Designing a minibinder against a Dabb family protein

The target was a Dabb family protein from Clostridioides mangenotii.

Target sequence: MLSVNINARGGTMVRHVVFWNFDEKASTEEKFISSKKIKVDLENLGKIVNGVIEIKVSINPLSSSNVDIMLDSLFESEEDLINYQNHPEHKKIGEYVKSLMCSRKCFDSKE

Starting binder sequence: QNLSAAEDDAIVARLRKKAQVVYDLMKKRKITFKQAFAKFEGFAEENPGSSKARDLVQEYPNKAYDLWMEQKEEAEKAKQ

Backbone model:
């Protein structure tokens, strides 16, 4: 029997993991600057939006990695994830990220 | 194949002085972040066999980036 985690508001917690790769044409400088900006903007937004339990953007992959940036986040509910993603500031960040990346992989799961 | 510890230390000491000069020029606003970043990349390329040199030259882009952000914030406040 597997239990489902229930937060204080009665929702099931969800984990949201995203991997990105930069467009091949991006210079080392562009990748460096963009990675720092993406990390700062997403993590700061997570501090002010309700329902974000954890958020971490990792920008220093080891050579064994085949992706450039990882977002790893935990939300109190699926509704909270949706609210975070629909935030106007999140939309601006998403447009910036989309302009730089050639691929996006996402894994969302119930905790 | 790998450098001895003494050889690696000598390379790192030389690179630290060169990297610090570049950083100080950026602090004085004599060069841009882009120019500083290019110099740090060049230092890494000069010493491909030294792991300590790679670590050092990774440290300096981060320091320069933080300095650049500070300089931009100061410039924005001066407009207000």
């Amino acid at each position: 029997m597997l239990s489902v985690n229930i937060n204080a508001r009665g929702g099931t917690m969800v984990r949201h993991v995203v991997f990105w790769n930069f467009d091949e044409k991006a210079s080392t400088e562009e990748k460096f600057i963009s990675s720092k900006k993406i990390k700062v903007d997403l993590e700061n937004l997570g501090k002010i939006v309700n329902g974000v339990i954890e958020i971490k953007v990792s920008i220093n992959p080891l050579s064994s990695s085949n992706v450039d940036i990882m977002l790893d986040s935990l939300f109190e509910s699926e509704e909270d994830l949706i609210n975070y993603q629909n935030h106007p500031e999140h939309k601006k960040i998403g447009e910036y990220v989309k302009s730089l990346m050639c691929s996006r992989k996402c894994f969302d799961s119930k905790e | 194949q790998n450098l001895s510890a003494a050889e690696d230390d000598a390379i790192v000491a030389r690179l630290r002085k060169k990297a610090q000069v570049v950083y100080d020029l950026m602090k004085k606003r004599k060069i841009t972040f882009k120019q500083a970043f290019a110099k740090f990349e060049g230092f890494a390329e000069e010493n491909p066999g030294s792991s300590k040199a790679r670590d050092l030259v990774q440290e300096y882009p981060n320091k320069a980036y933080d300095l650049w952000m500070e300089q931009k914030e100061e410039a924005e406040k001066a407009k207000q």

All the structures and outcomes described here are computed predictions, and none has been tested in an experiment.

The first trial made the binder replacements Lys34Met/Phe37Tyr/Glu41Arg, all in helix 2. Lys34 had rested against target Glu29, Phe37 against Thr28, Glu29 and Phe32, and Glu41 against Thr28. The combination was predicted to weaken binding greatly. The binder could no longer be placed reliably on the target, and either the altered charges or the added hydroxyl could have been responsible.

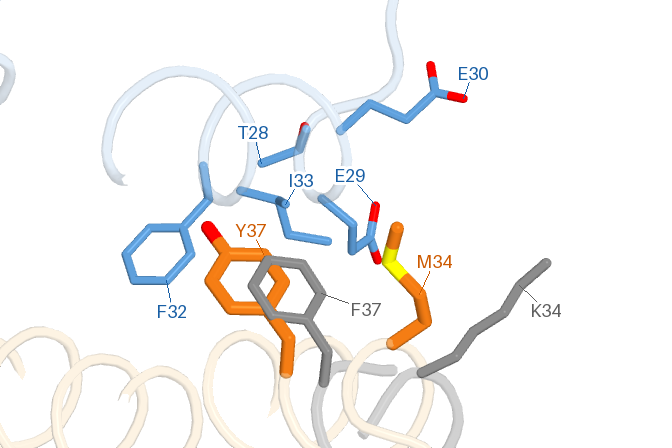
Phe37Tyr and Lys34Met, with old side chains in gray, new ones in orange, and target Thr28, Glu29 and Phe32 among the residues in blue. Each close-up shows one of several predicted models, with close polar atoms joined by dashes; the discussion ignores those that don't recur across predictions.

Next came Glu41Gln/Leu56Phe/Glu73Ala, again on the starting design. Of the original residues, only Glu41 had a steady partner, target Thr28. The modelled interaction stayed about the same, and the replacements were dropped. Gln41 only grazed Thr28, which suggested that neither close contact nor a negative charge was essential there.

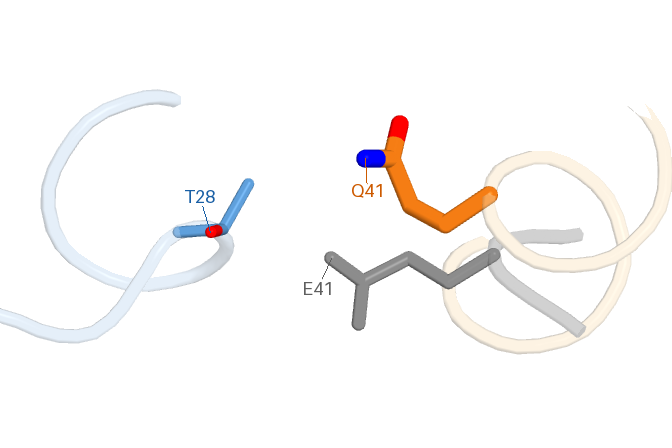
Glu41Gln beside target Thr28.

Phe37Arg, made alone, replaced the ring that lay across target Thr28, Glu29 and Phe32. It was computed to be highly unfavorable. No dependable bound arrangement emerged. Although arginine could in principle pair with Glu29, a flexible, charged chain was probably a poor substitute for a flat hydrophobic face.

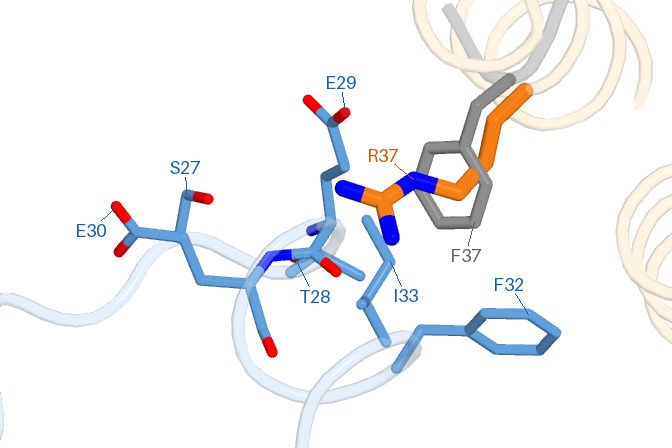
Phe37Arg, overlaid on the earlier pose, with target Thr28, Glu29 and Phe32.

In helix 3, Gln58Phe changed a binder residue that had no lasting contact with the target. Predicted binding was essentially unchanged, so the starting design remained the running best. The new ring did reach target Asn60, but touching that polar loop residue apparently added little.

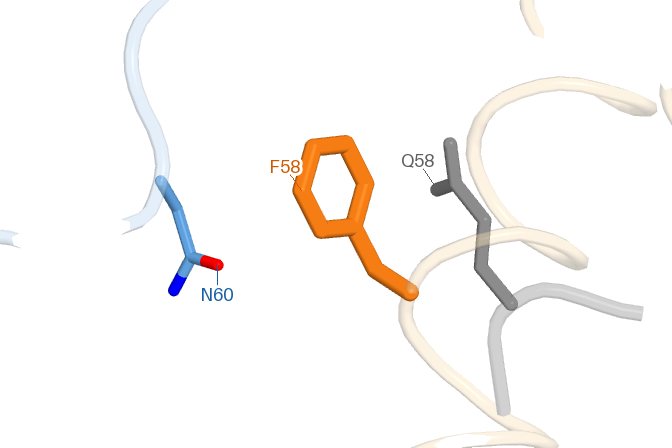
Gln58Phe beside target Asn60.

Lys34Asn/Glu41His replaced the binder residues that leaned on target Glu29 and Thr28, respectively. The modelled interaction got much weaker, with no well-defined complex. Since position 41 had accepted glutamine, losing the long, positive lysine near Glu29 was a plausible cause, though histidine could also have been at fault.

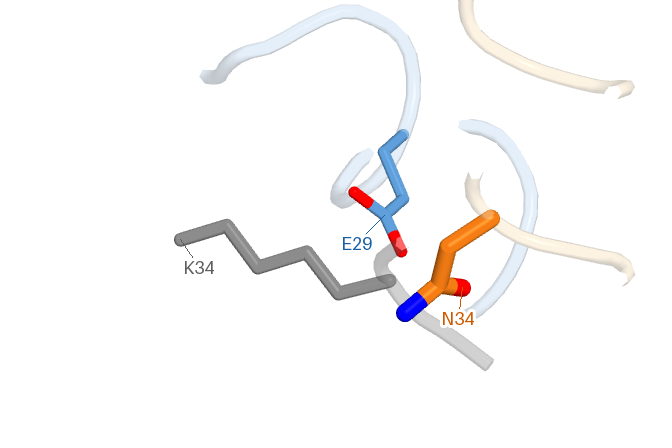
Lys34Asn beside target Glu29.

Phe37Ser/Asn62Gly/Tyr65Arg involved helices 2 and 3. All three original residues touched target Phe32, while Asn62 also hydrogen-bonded to target Lys36 and Tyr65 lay against target Ile33 and Lys36. The set was expected to hurt badly. The binder had no reliable placement, perhaps because so much of the surface covering Phe32 was gone.

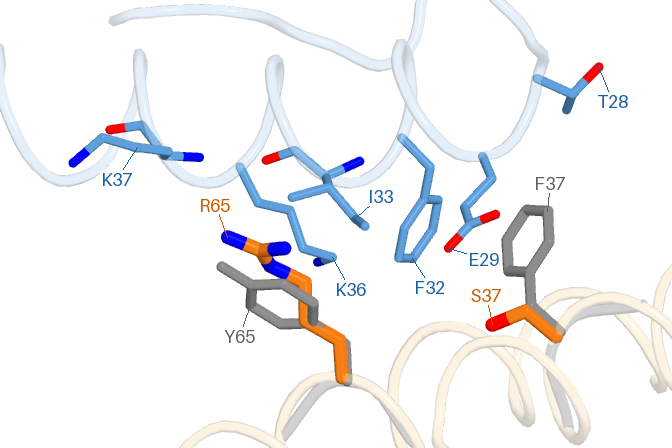
Phe37Ser and Tyr65Arg, overlaid on the earlier pose, with target Glu29, Phe32, Ile33 and Lys36.

Phe33Tyr/Phe37Ile/Tyr65Glu changed aromatic residues gathered around target Phe32, with Phe33 and Tyr65 also meeting target Ile33. A large loss of binding was predicted, and no convincing complex formed. Disruption of the hydrophobic cluster was a likely reason, although no single replacement could be blamed.

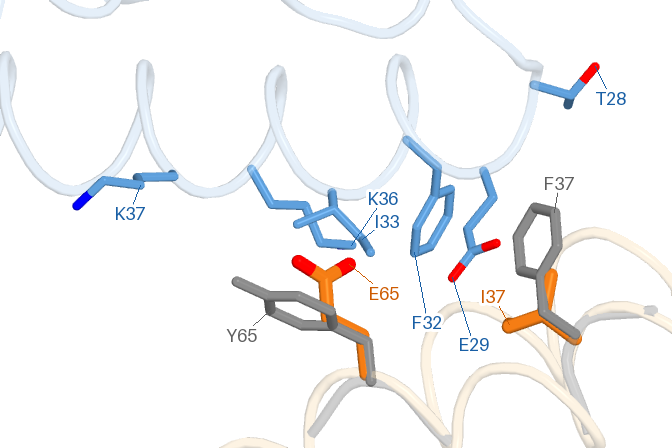
Tyr65Glu and Phe37Ile, overlaid on the earlier pose, with target Phe32, Ile33 and Lys36.

With Lys34Asn/Phe37Asn/Tyr65Asp, short polar side chains replaced the lysine beside target Glu29 and the rings beside target Phe32. This was computed to be very unfavorable. The binding position became uncertain, plausibly because the new residues offered neither the reach nor the nonpolar surface of the old ones.

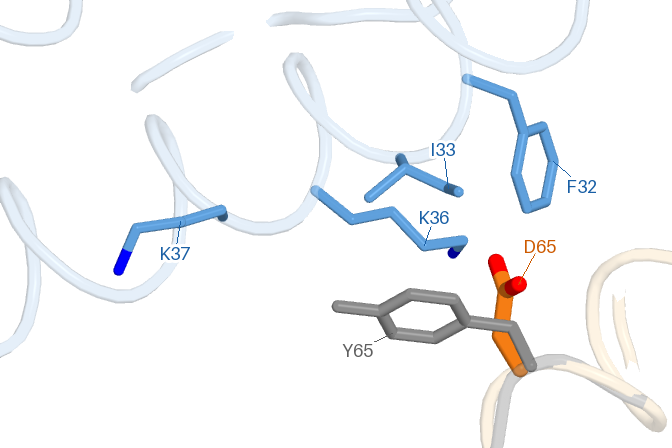
Tyr65Asp, overlaid on the earlier pose, with target Phe32, Ile33 and Lys36.

Asn62Trp placed a large ring where the binder's asparagine had touched target Phe32 and hydrogen-bonded to target Lys36. The modelled interaction became far weaker, leaving no trustworthy contacts to inspect. Tryptophan may have been too bulky, and it lacks the side-chain oxygen that can accept a hydrogen bond from lysine.

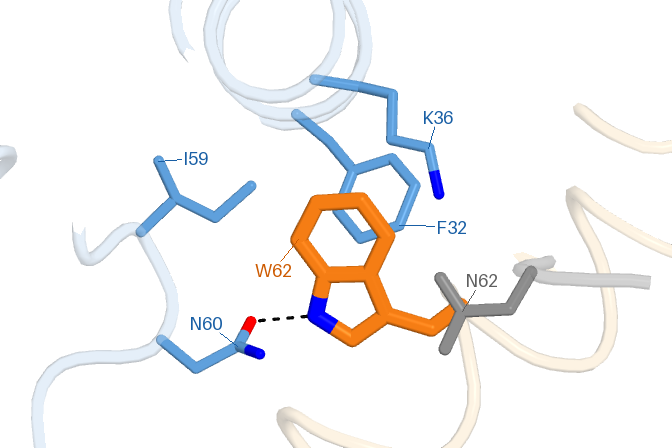
Asn62Trp with target Phe32, Lys36, Ile59 and Asn60.

Phe33Asp/Tyr65Leu exchanged binder rings that both sat against target Phe32 and Ile33. The pair was predicted to weaken binding sharply, and the binder found no clear resting place. A carboxylate beside hydrophobic residues was probably costly, and leucine may not have filled the space left by tyrosine.

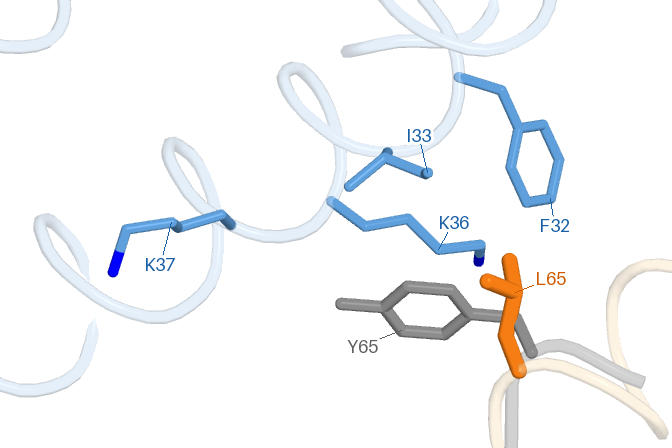
Tyr65Leu, overlaid on the earlier pose, with target Phe32, Ile33 and Lys36.

In Lys34Tyr/Tyr65Met, a ring replaced the lysine next to target Glu29, and methionine replaced the ring spanning target Phe32, Ile33 and Lys36. Together they were expected to hurt severely. No reliable complex was obtained, so the contacts could not show which replacement mattered more.

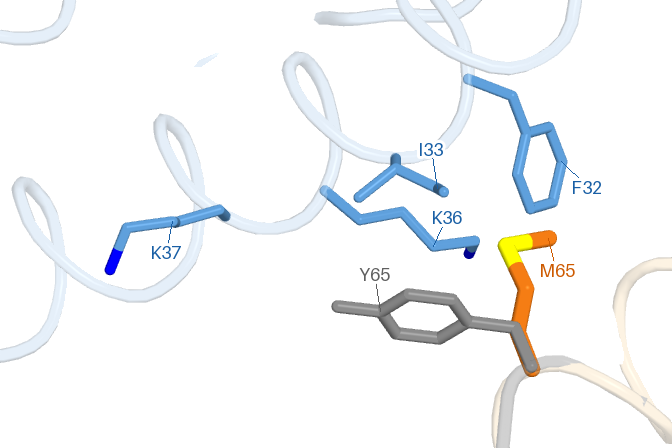
Tyr65Met, overlaid on the earlier pose, with target Phe32, Ile33 and Lys36.

The single replacement Phe33Leu kept a hydrophobic side chain at the binder position facing target Phe32 and Ile33. It was computed to be strongly unfavorable, and the bound arrangement was no longer well defined. Hydrophobicity alone seemed insufficient here, and the size and flat shape of phenylalanine probably mattered too.

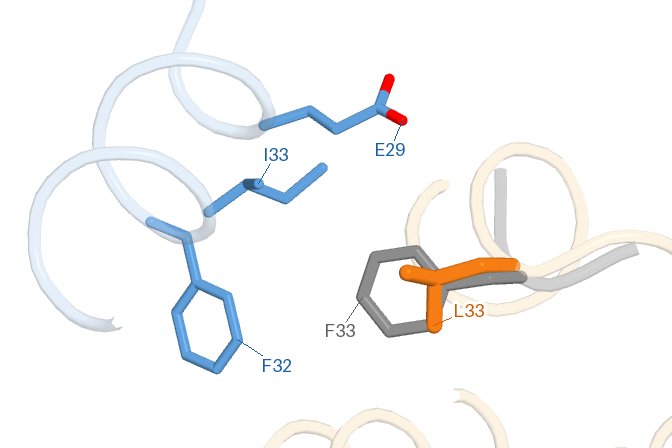
Phe33Leu, overlaid on the earlier pose, with target Glu29, Phe32 and Ile33.

Met26Leu/Pro61Leu was also made on the starting design. Met26, in helix 1, had no steady target contact, while Pro61, in helix 3, touched target Phe32. The modelled interaction got stronger, and this variant became the running best. Leu61 still met Phe32, Leu26 gained no partner, and binder Asn62 lost its contact with Phe32. Leucine may have fitted the ring better than proline or steadied helix 3, but the two replacements were not tested separately.

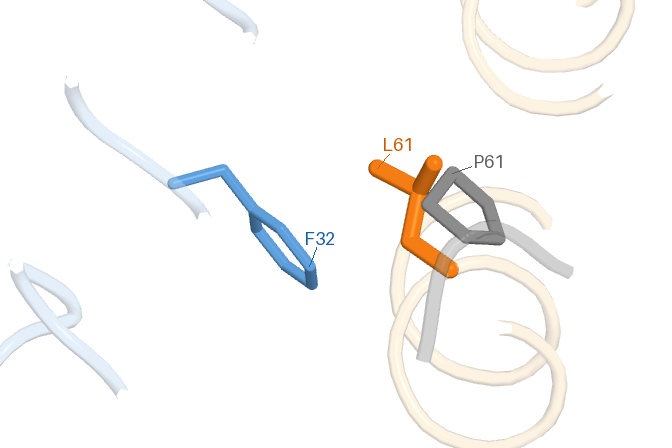
Pro61Leu beside target Phe32.

Gln58Phe was then tried on this new background, where Gln58 lightly brushed target Phe32 and Asn60. It was predicted to strengthen binding and was carried forward. Phe58 settled against Asn60, just as it had when the replacement made no difference, so that contact alone did not explain the gain. The leucines now present, particularly nearby Leu61, may have supported the ring better.

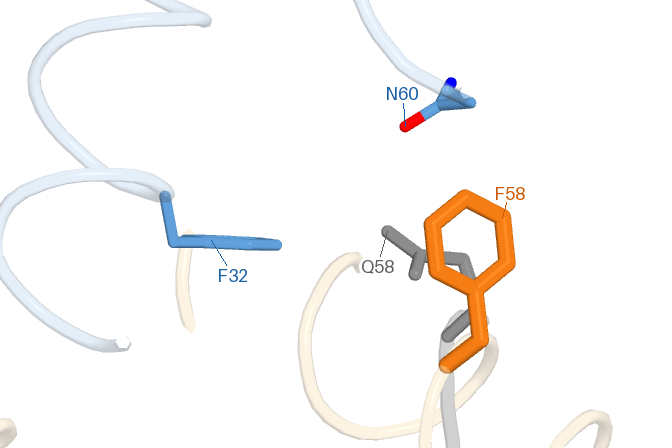
Gln58Phe with target Phe32 and Asn60.

Tyr65Met followed on its own, replacing a ring that lay against target Phe32 and Lys36 in the running best. Predicted binding fell steeply, and the binder could not be positioned with confidence. Flexible methionine apparently could not stand in for a broad aromatic surface, a reading consistent with every earlier variant at this position.

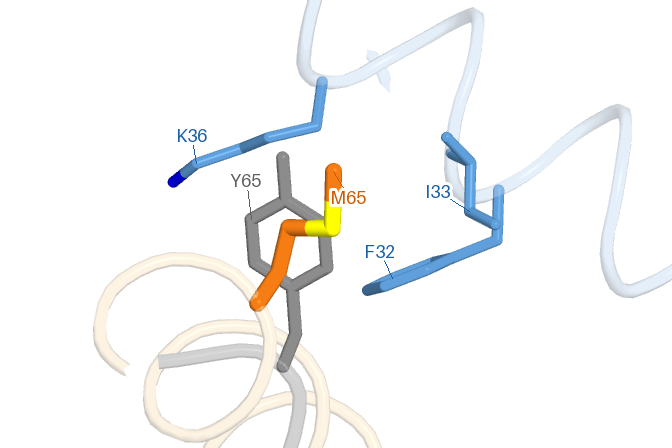
Tyr65Met with target Phe32, Ile33 and Lys36.

Lys17Pro altered a residue in binder helix 1 that had no regular partner on the target. Its computed effect was roughly neutral, and it was not kept. Proline made no steady contact either. It often disrupts helices, but any distortion here seemed not to affect the binding face.

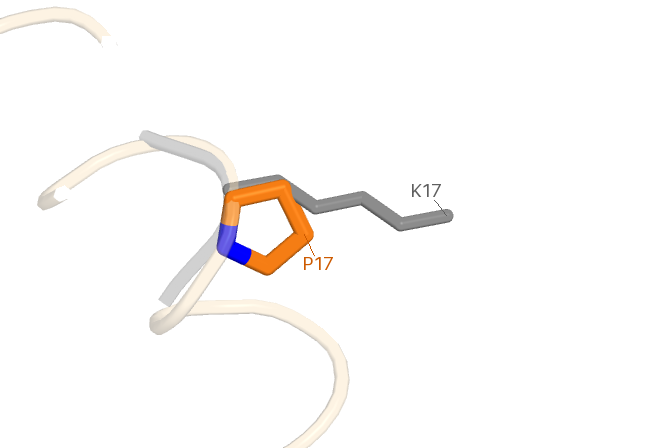
Lys17Pro, with no target residue near enough to be drawn.

Lys17Pro/Glu41Gln/Asn62Glu combined that proline with replacements of Glu41, which touched target Thr28, and Asn62, which hydrogen-bonded to target Lys36. The modelled interaction got weaker, and the running best stood. Gln41 nevertheless touched and hydrogen-bonded to Thr28, while Glu62 formed a salt bridge with Lys36. These attractive-looking contacts did not account for the loss.

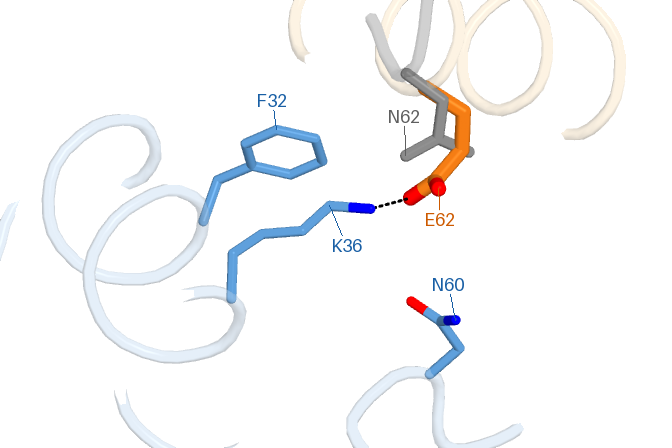
Asn62Glu with target Phe32, Lys36 and Asn60.

Asp8Gln/Tyr60Phe/Asn62Glu put the same glutamate in different company. Binder Asp8 and Tyr60 had no steady target contacts, and Asn62 had its hydrogen bond to target Lys36. The set was computed to be favorable and became the running best. Glu62 formed the salt bridge and also nestled against target Phe32 and Lys36, while Gln8 and Phe60 had no steady partners.

Elsewhere, binder Arg54 gained hydrogen bonds to target Asn60 and the backbone of target Pro61, binder Phe58 reached target Phe32, and binder Lys34 lost its packing against target Glu29. The binder may have shifted toward the target's loop. Glutamate suits a neighboring lysine, but its opposite outcomes in two combinations meant it could not take the credit alone.

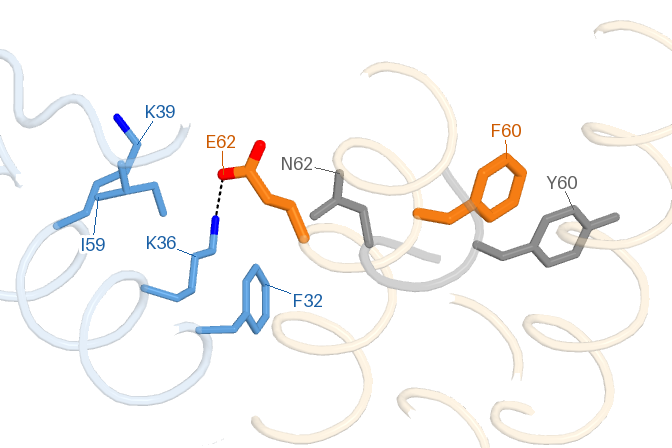
Asn62Glu and Tyr60Phe with target Phe32, Lys36, Lys39 and Ile59.

Phe37Gln/Phe58Asn/Asp66Gln introduced amide side chains. Phe37 had covered target Thr28, Glu29 and Phe32, Phe58 had met target Phe32, Ile59 and Asn60, and Asp66 had formed a salt bridge with target Lys36. The replacements were predicted to weaken binding greatly and were discarded. No clear complex remained, probably reflecting the loss of aromatic packing, the charge pair, or both.

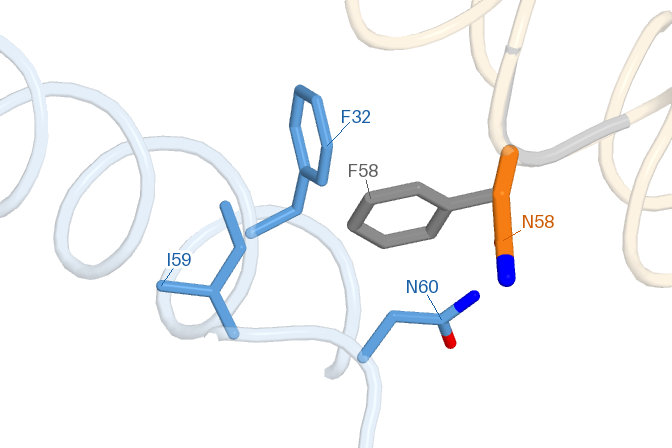
Phe58Asn, overlaid on the earlier pose, with target Phe32, Ile59 and Asn60.

The best design overall carried Asp8Gln/Met26Leu/Gln58Phe/Tyr60Phe/Pro61Leu/Asn62Glu. Its interface was modelled with confidence, and its predicted binding was far better than that of the starting design.

Final binder sequence: QNLSAAEQDAIVARLRKKAQVVYDLLKKRKITFKQAFAKFEGFAEENPGSSKARDLVFEFLEKAYDLWMEQKEEAEKAKQ

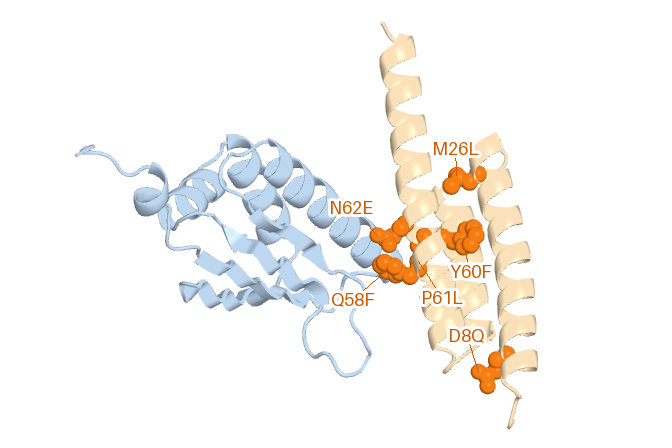
The whole final complex, with the target in pale blue, the binder in pale orange and the side chains that differ from the start as orange spheres.

For this target, the predictions favored a binder that surrounded target Phe32 and Ile33 with large hydrophobic side chains. Single replacements made the clearest case for aromatic rings at binder Phe33, Phe37 and Tyr65. Binder Leu61 and the unvaried Trp68 completed that patch, and Phe58 extended it to the target's loop, helping only once Leu26 and Leu61 were present.

Around this core, the favored design matched charges and hydrogen bonds. Binder Glu62 and Asp66 formed salt bridges with target Lys36, as did binder Lys34 with target Glu29. Binder Glu41 hydrogen-bonded to target Thr28, and binder Arg54 to target Asn60 and the Pro61 backbone, although the individual value of these pairings was not isolated. The predictions argued against exchanging the central rings for polar, charged or even aliphatic side chains, against tryptophan's bulk at binder position 62, and against assuming that a new contact would help in every background.